# Swapping side chains in a nanobody against arsenate reductase

The target is arsenate reductase from Bacteroidota: MEDKIYHLSTCDTNRKILAEVKPGKKVKQINIKENNISEEDLDYVAEQLGGYEQVFSRKAQKYRKLGLHERELSEQEIKQLILEEYTFLKRPVSIINGKAFAGYTKEMVEGLKAELHAKKK

The starting nanobody, numbered sequentially along its chain: QVQLVESGGGLVQPGGSLRLSCAASGSLFSLASHGWYRQAPGKQRELVAHINKGGRTNYADSVKGRFTISRDNAKNTVYLQMNSLKPEDTAVYYCNEFLLLRSGGGGGGWKLTISWGQGTQVTVSS

A model of the two together, with the target as the first chain:
Amino acid sequence: MEDKIYHLSTCDTNRKILAEVKPGKKVKQINIKENNISEEDLDYVAEQLGGYEQVFSRKAQKYRKLGLHERELSEQEIKQLILEEYTFLKRPVSIINGKAFAGYTKEMVEGLKAELHAKKK
Amino acid sequence: QVQLVESGGGLVQPGGSLRLSCAASGSLFSLASHGWYRQAPGKQRELVAHINKGGRTNYADSVKGRFTISRDNAKNTVYLQMNSLKPEDTAVYYCNEFLLLRSGGGGGGWKLTISWGQGTQVTVSS
């Protein structure tokens, strides 16, 4: 599993997080507008974090425009929405040393920073 | 073919405790991760606690410090210890299992299979 960070390059929050955690040159940084999260990586982070719900963003304009706020979404529906539309992916999403991180809460950012700078042997 | 059966729900006074159990059968339990979710009337199902196959835990902010997820691989059982219960904890609690295995065929990749229990009611009321 390669070390990688999915982000949106035009998102100020994502840019600030990347500047804060300083991932280094060996970590692949993937702009989700150009290359959305792969199904393999999405399934991996969902298992790690406790569901596709945990990497799903309700902040996208399409969330309300498609009426999704009016009903409960199954995990399979959430998976397909994320794969079809990158704005539904909570961001950033990171896989570092096989550990998944998603979003920009203090706990997630601190955990990501700590993992990025852990000494490897 | 995974079956998940929750137990331990009931009526309890505010400040009380309950321990939920979720017994799994037909499961590759030690290769999977497990979680507890809850749904109150008129609300969406929400994550309460999750434990991945490596033992890393994740909790909703509303339950941190009060609830503890654990599991016993020998008994294929996941637990939720709920302390300092509040009326807003009233909900149907569901356990689930996430099993991530390599997808079959020549294409590679992974497949996540999700299994849900039937739920157990927790009511916190004076």
């Amino acid at each position: 599993m390669e070390d990688k960070i999915y982000h949106l390059s035009t998102c100020d929050t994502n840019r600030k997080i990347l500047a804060e955690v300083k991932p280094g040159k060996k970590v692949k940084q993937i702009n989700i507008k150009e290359n959305n999260i792969s199904e393999e990586d999405l399934d991996y982070v969902a298992e790690q974090l406790g569901g596709y719900e945990q990497v799903f963003s309700r902040k996208a304009q399409k969330y309300r425009k498609l009426g999704l706020h009016e009903r409960e979404l199954s995990e399979q529906e959430i998976k397909q929405l994320i794969l079809e539309e990158y704005t539904f992916l909570k961001r950033p999403v990171s896989i570092i040393n096989g550990k998944a991180f998603a979003g920009y809460t203090k706990e997630m950012v601190e955990g990501l920073k700590a993992e990025l700078h852990a000494k490897k042997k | 073919q995974v079956q998940l059966v929750e137990s331990g729900g009931g009526l309890v006074q505010p400040g009380g405790s309950l321990r939920l159990s979720c017994a799994a059968s037909g499961s590759l339990f030690s290769l999977a991760s497990h979680g507890w979710y809850r749904q109150a009337p008129g609300k969406q199902r929400e994550l309460v606690a999750h434990i991945n196959k490596g033992g890393r835990t994740n909790y909703a902010d509303s339950v941190k410090g009060r609830f503890t997820i654990s599991r016993d691989n020998a008994k294929n059982t996941v637990y939720l210890q709920m302390n300092s219960l509040k009326p807003e904890d009233t909900a149907v609690y569901y356990c689930n299992e996430f099993l991530l295995l390599r997808s079959g065929g020549g294409g590679g990749g992974w497949k996540l299979t999700i299994s849900w229990g039937q739920g157990t009611q927790v009511t916190v009321s004076s």

Every structure and binding outcome here is computed rather than measured.

1. Suppose we give the starting binder, our first template, phenylalanine in place of Leu100, phenylalanine in place of Trp110 and isoleucine in place of Leu112. What happens to its binding? It is predicted to weaken. In the template, Leu100 and Leu112 rest against the target helix carrying Asp43 and Glu47, while Trp110 lies against the target's Glu40 and hydrogen-bonds to it. Phenylalanine's side chain cannot form that bond, but the variant has no reliable modelled pose, and no single swap can be blamed. We keep the template.

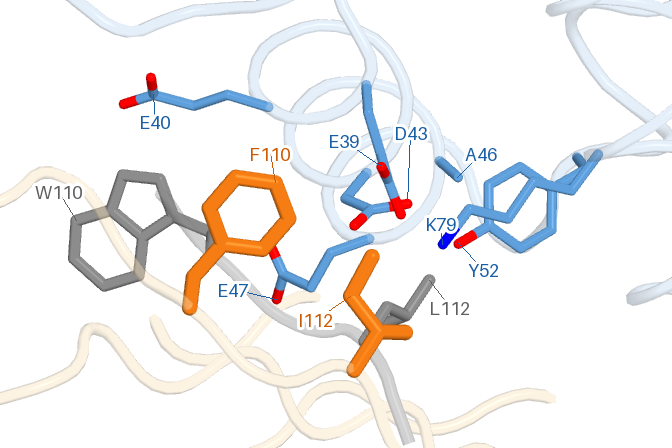
Isoleucine in place of Leu112 and phenylalanine in place of Trp110, overlaid on the template's pose near target Glu40, Asp43 and Glu47, with old side chains gray, new ones orange and target residues blue. In every panel, a dashed line is a polar contact in that particular model; some don't hold up in repeat predictions, and the text doesn't count them.

2. Does combining aspartate in place of Gly54, arginine in place of Phe98 and tyrosine in place of Gly109 improve the binder, or is it a liability? It improves predicted binding greatly. Phe98 lies against the target's Glu47, Gly50 and Gly51; Arg98 stays against Glu47 and adds a salt bridge to the target's Glu75. Neither Asp54 nor Tyr109 touches the target steadily. Elsewhere, the binder's Arg102 gains a salt bridge to target Glu40, and Trp110 moves its hydrogen bond to that residue's backbone and meets target Tyr44. The binder's Gln39 and Ile114 lose their contacts with target Glu72 and Glu75. Matching positive charges to an acidic surface plausibly explains the gain, though the three swaps share the credit. This variant becomes the template.

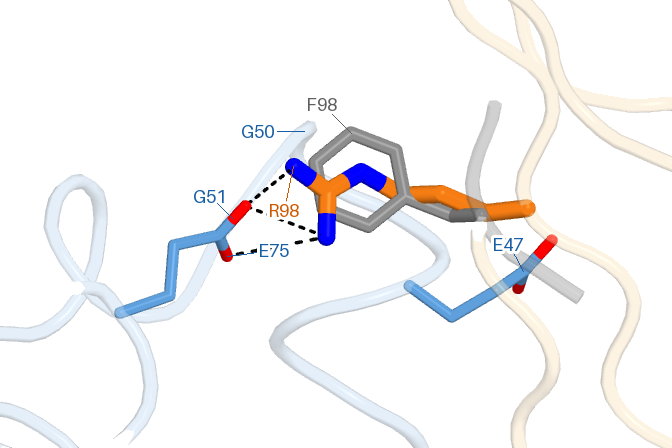
Arginine in place of Phe98, with target Glu47, Gly50, Gly51 and Glu75.

3. Is a variant with serine in place of Arg102 a stronger or weaker binder than the template? Much weaker, by prediction. Arg102 pairs with the target's Glu40, and with serine the binder cannot be placed on the target with confidence. Serine is short and uncharged, so losing the salt bridge is the likely cause.

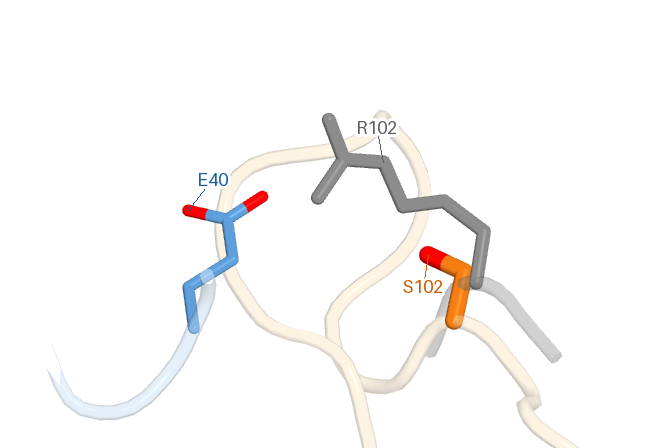
Serine in place of Arg102, with target Glu40.

4. How would you classify a binder with glycine in place of Arg102: affinity-enhancing, affinity-reducing or neutral? Strongly affinity-reducing, as modelled. Glycine has no side chain to offer the target's Glu40, and again no dependable pose emerges. Extra loop flexibility may contribute, but the similar result with serine points to the missing arginine. Arg102 stays.

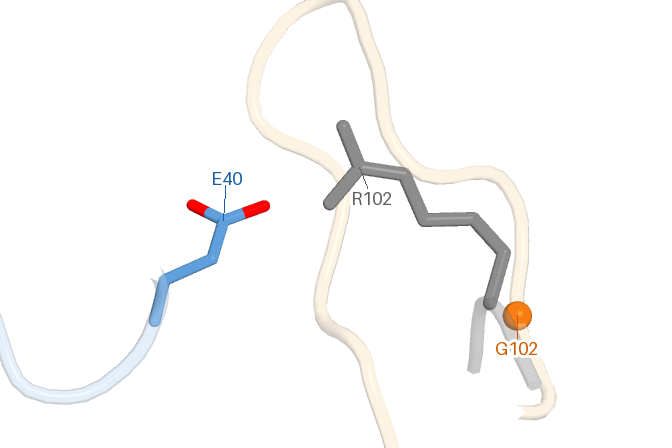
Glycine in place of Arg102, with target Glu40.

5. Relative to the template, would phenylalanine in place of Arg98, phenylalanine in place of Leu100 and glycine in place of Trp110 be expected to raise or lower binding? Lower it, most likely. Phe98 recovers its contacts with target Gly50 and Gly51 but gives up the salt bridge to Glu75. Phe100 keeps leucine's neighbors and adds target Glu40. Gly110 only grazes target Glu40 and Asp43, whereas tryptophan covers Met1, Glu40 and Tyr44. New hydrogen bonds, from binder Asn52 to target Gln48 and binder Tyr109 to target Glu39, apparently cannot repay the lost charge and ring. The template stands.

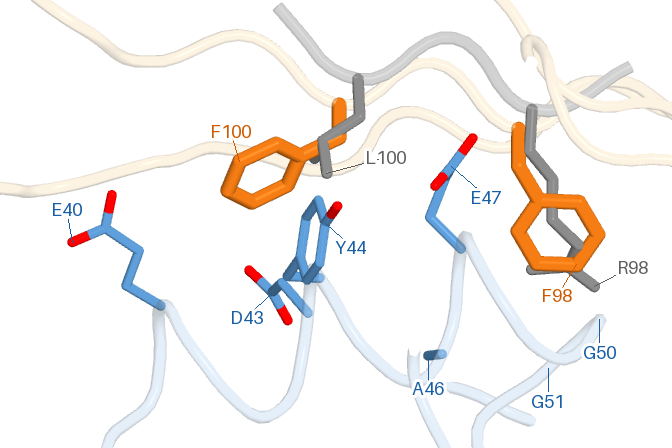
Phenylalanine in place of both Arg98 and Leu100, with target Glu40, Asp43, Tyr44, Glu47, Gly50 and Gly51.

6. What is the expected outcome of arginine in place of Ser33, lysine in place of Arg98 and proline in place of Leu112 in the binder? Probably greatly diminished binding. All three template residues touch the target's Glu47, with Ser33 hydrogen-bonding to both its backbone and its side chain. Lysine preserves the charge at 98, but arginine may crowd the space at 33 and proline may distort the loop. Without a trustworthy pose these remain guesses, and none of the swaps is kept.

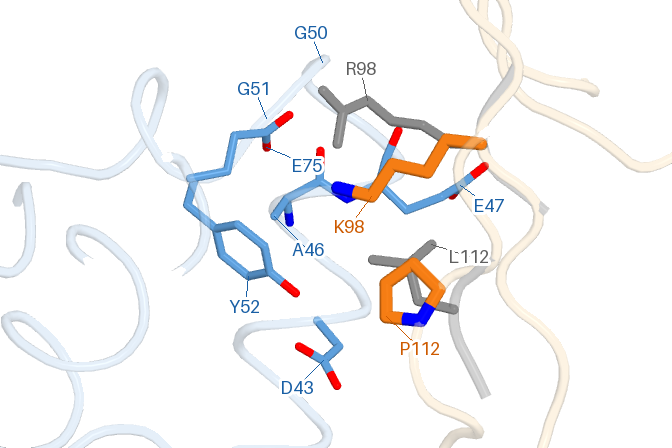
Lysine in place of Arg98 and proline in place of Leu112, overlaid on the template's pose near target Glu47, Tyr52 and Glu75.

7. Suppose the binder receives tyrosine in place of Arg56, phenylalanine in place of Arg98 and glutamine in place of Trp110. What happens to binding? It is expected to weaken sharply. In the template, Arg56 hydrogen-bonds to the backbone of target Ala100, Arg98 pairs with target Glu75, and Trp110 covers target Glu40 and Tyr44. The variant's placement is uncertain, so we can only infer that removing two positive charges and a broad ring costs too much. We leave it behind.

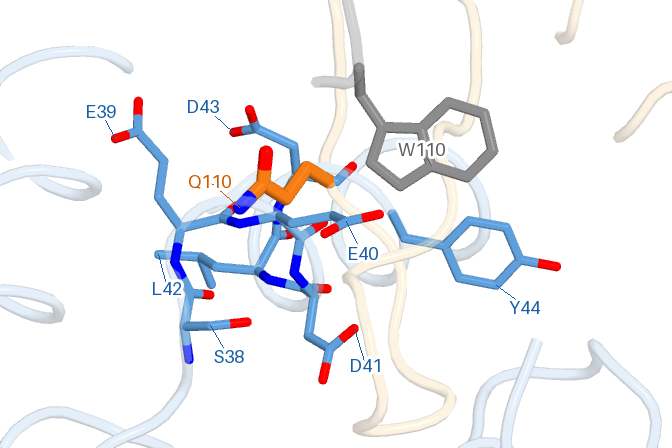
Glutamine in place of Trp110, overlaid on the template's pose near target Glu40, Asp43 and Tyr44.

8. Does phenylalanine in place of Asn58 improve the binder, or is it a liability? It improves computed binding. Asn58, in the CDR2 loop, hydrogen-bonds to the backbone of the target's Leu49. Phenylalanine surrenders that bond and settles against the target's Leu49 and Met108. Both are nonpolar, so covering them seems to be worth more than the hydrogen bond. Phe58 joins the template.

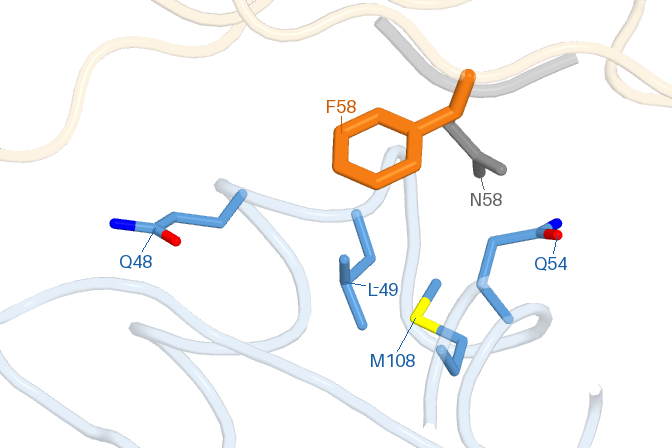
Phenylalanine in place of Asn58, with target Gln48, Leu49, Gln54 and Met108.

9. Is a variant with phenylalanine in place of Asn52 a stronger or weaker binder than the template? Far weaker, the prediction says. Asn52, also in CDR2, only brushes the target's Gln48, and with phenylalanine there is no convincing pose. So light a contact does not explain so large a loss; perhaps the ring has no room. Asn52 stays.

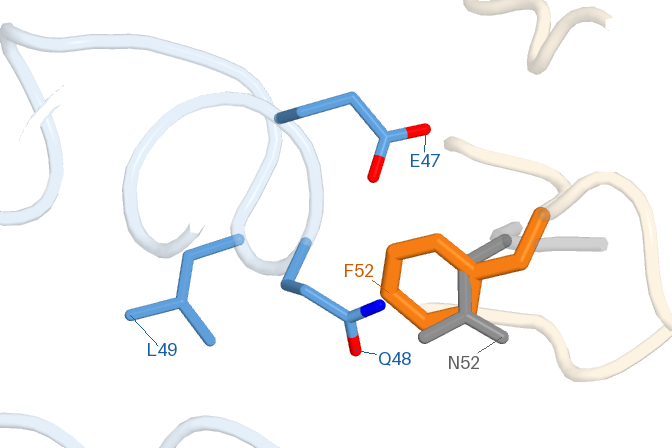
Phenylalanine in place of Asn52, with target Glu47, Gln48 and Leu49.

10. Would you call proline in place of the binder's Leu100 affinity-enhancing, affinity-reducing or neutral? Strongly affinity-reducing, in the model. From the CDR3 loop, leucine spans the target's Asp43, Tyr44 and Glu47, while proline reaches only Glu47. The binder's His50 and Trp110 also lose hydrogen bonds to the backbones of target Gln48 and Glu40, although binder Asn52 sits more firmly against Gln48. Proline probably reshapes the loop as well as covering less of the helix. We retain leucine.

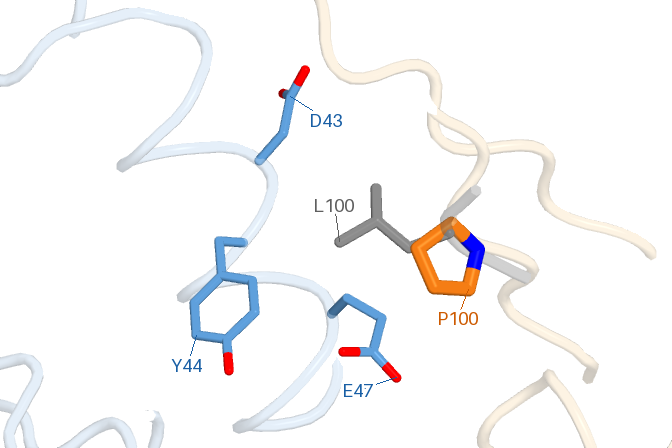
Proline in place of Leu100, with target Asp43, Tyr44 and Glu47.

11. Compared with the template, should we expect isoleucine in place of Arg56 and histidine in place of Arg102 to raise or lower binding? Lower it, most likely, and by a lot. Arg56 lies along target Phe101 and hydrogen-bonds to the backbone of Ala100, which isoleucine's side chain cannot do. Histidine, shorter and mostly uncharged, is a poor substitute for arginine opposite target Glu40. No reliable pose results, and since losing Arg102 alone can be this costly, isoleucine's share is unknown. Both arginines remain.

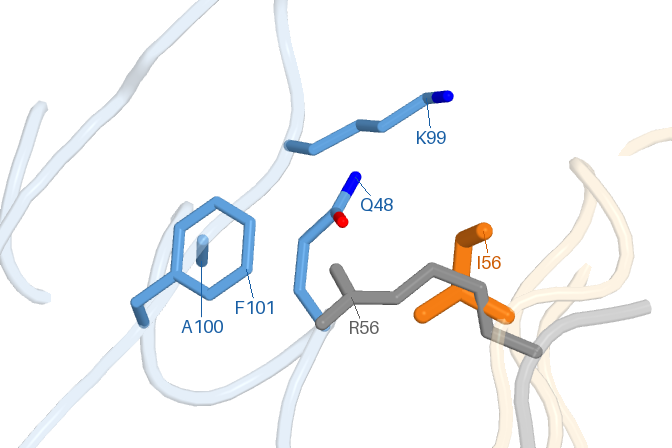
Isoleucine in place of Arg56, with target Gln48, Lys99, Ala100 and Phe101.

12. What outcome do you expect from a binder with phenylalanine in place of both Arg98 and Trp110? Greatly diminished binding is predicted. These side chains can supply neither Arg98's salt bridge to target Glu75 nor Trp110's hydrogen bond to the backbone of target Glu40. The variant cannot be positioned with any certainty, and this pair alone does not tell us which loss matters more. The template is unchanged.

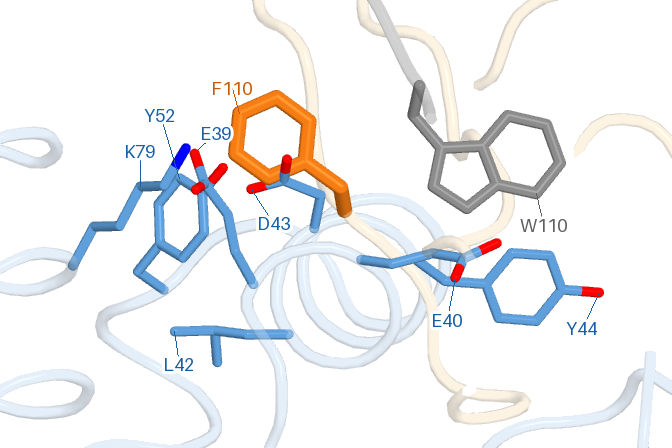
Phenylalanine in place of Trp110, overlaid on the template's pose near target Glu40, Asp43 and Tyr44.

13. Suppose we put glycine in place of Tyr109 and valine in place of Leu112 in the binder. What happens to binding? It is predicted to improve. Tyr109 has no lasting contact, and Gly109 only skims the target's Glu40. Leu112 touches target Glu47 and Tyr52, whereas valine sits against Asp43, and the binder's Trp110 parts from target Met1. The contacts do not clearly explain the gain, though smaller residues may let CDR3 settle more easily. Both swaps enter the template.

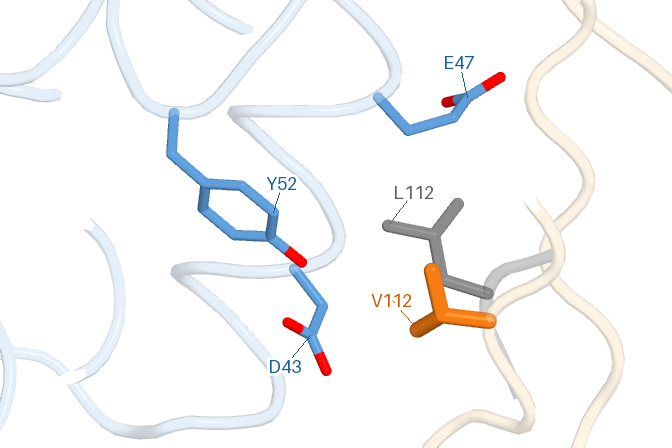
Valine in place of Leu112, with target Asp43, Glu47 and Tyr52.

14. Does phenylalanine in place of Trp110, on its own, help the binder or hurt it? Neither; modelled binding is about the same. Phenylalanine loses the hydrogen bond to the backbone of target Glu40 but still lies against Glu40 and Tyr44, suggesting that the ring matters more than the bond. It also casts suspicion on the other swaps in variants 1 and 12, though their templates differ. The template keeps tryptophan.

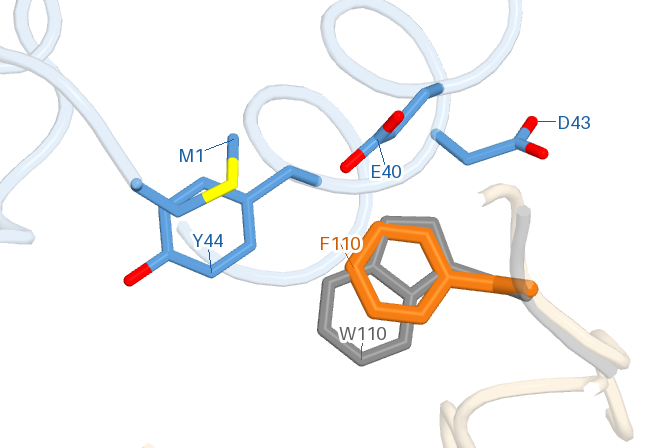
Phenylalanine in place of Trp110, with target Met1, Glu40, Asp43 and Tyr44.

15. Is a variant with glycine in place of Ser33, serine in place of Asn52 and leucine in place of Arg102 a stronger or weaker binder than the template? Weaker, as computed. Gly33 replaces serine's bonds to target Glu47 with hydrogen bonding from its own backbone, and Ser52 still touches target Gln48. The binder's Lys53 and Arg56 even gain hydrogen bonds to those two residues. Leu102, however, loses the salt bridge to target Glu40 and finds no steady partner, a likely cost given variants 3 and 4. These swaps are dropped.

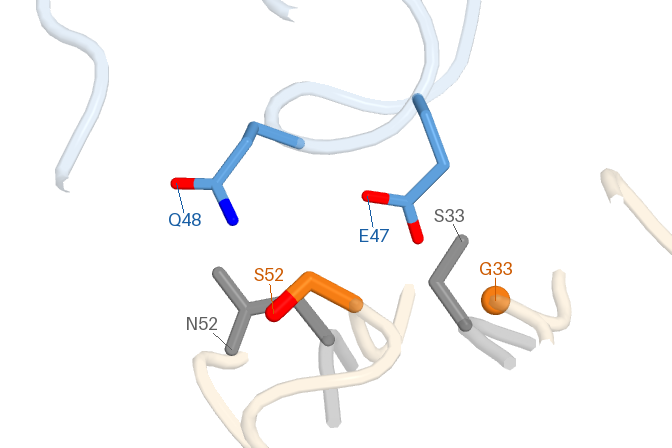
Serine in place of Asn52 and glycine in place of Ser33, with target Glu47 and Gln48.

The best design is variant 13, predicted to bind far better than the start. It carries Asp54, Phe58, Arg98 and Val112, with position 109 back at its original glycine.

Its sequence is: QVQLVESGGGLVQPGGSLRLSCAASGSLFSLASHGWYRQAPGKQRELVAHINKDGRTFYADSVKGRFTISRDNAKNTVYLQMNSLKPEDTAVYYCNERLLLRSGGGGGGWKVTISWGQGTQVTVSS

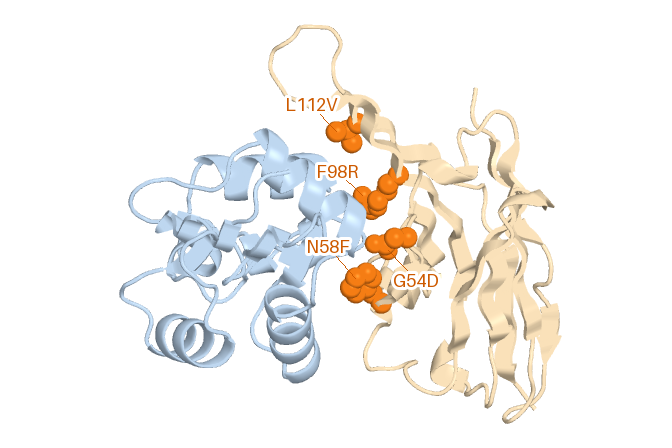
The final complex, with the target pale blue, the binder pale orange and side chains that differ from the start as orange spheres.

So what does this target want from a binder? The predictions favor positive charge facing its glutamates: binder Arg102 at Glu40, the best-supported case, and Arg98 at Glu75. They favor nonpolar cover from Phe58 over target Leu49 and Met108, Leu100 over target Tyr44 and Glu47, and tryptophan or phenylalanine at 110 over target Glu40 and Tyr44. The compact Gly109 and Val112 are favored as a pair.

Around these, the binder's Ser33, Tyr37, His50 and Arg56 hydrogen-bond to the target's backbone, and its Lys64 pairs with target Glu107, though no variant tests these individually. The predictions argue against removing the binder's arginines at 98 and 102, putting a bulky ring at 52 or putting proline at 100.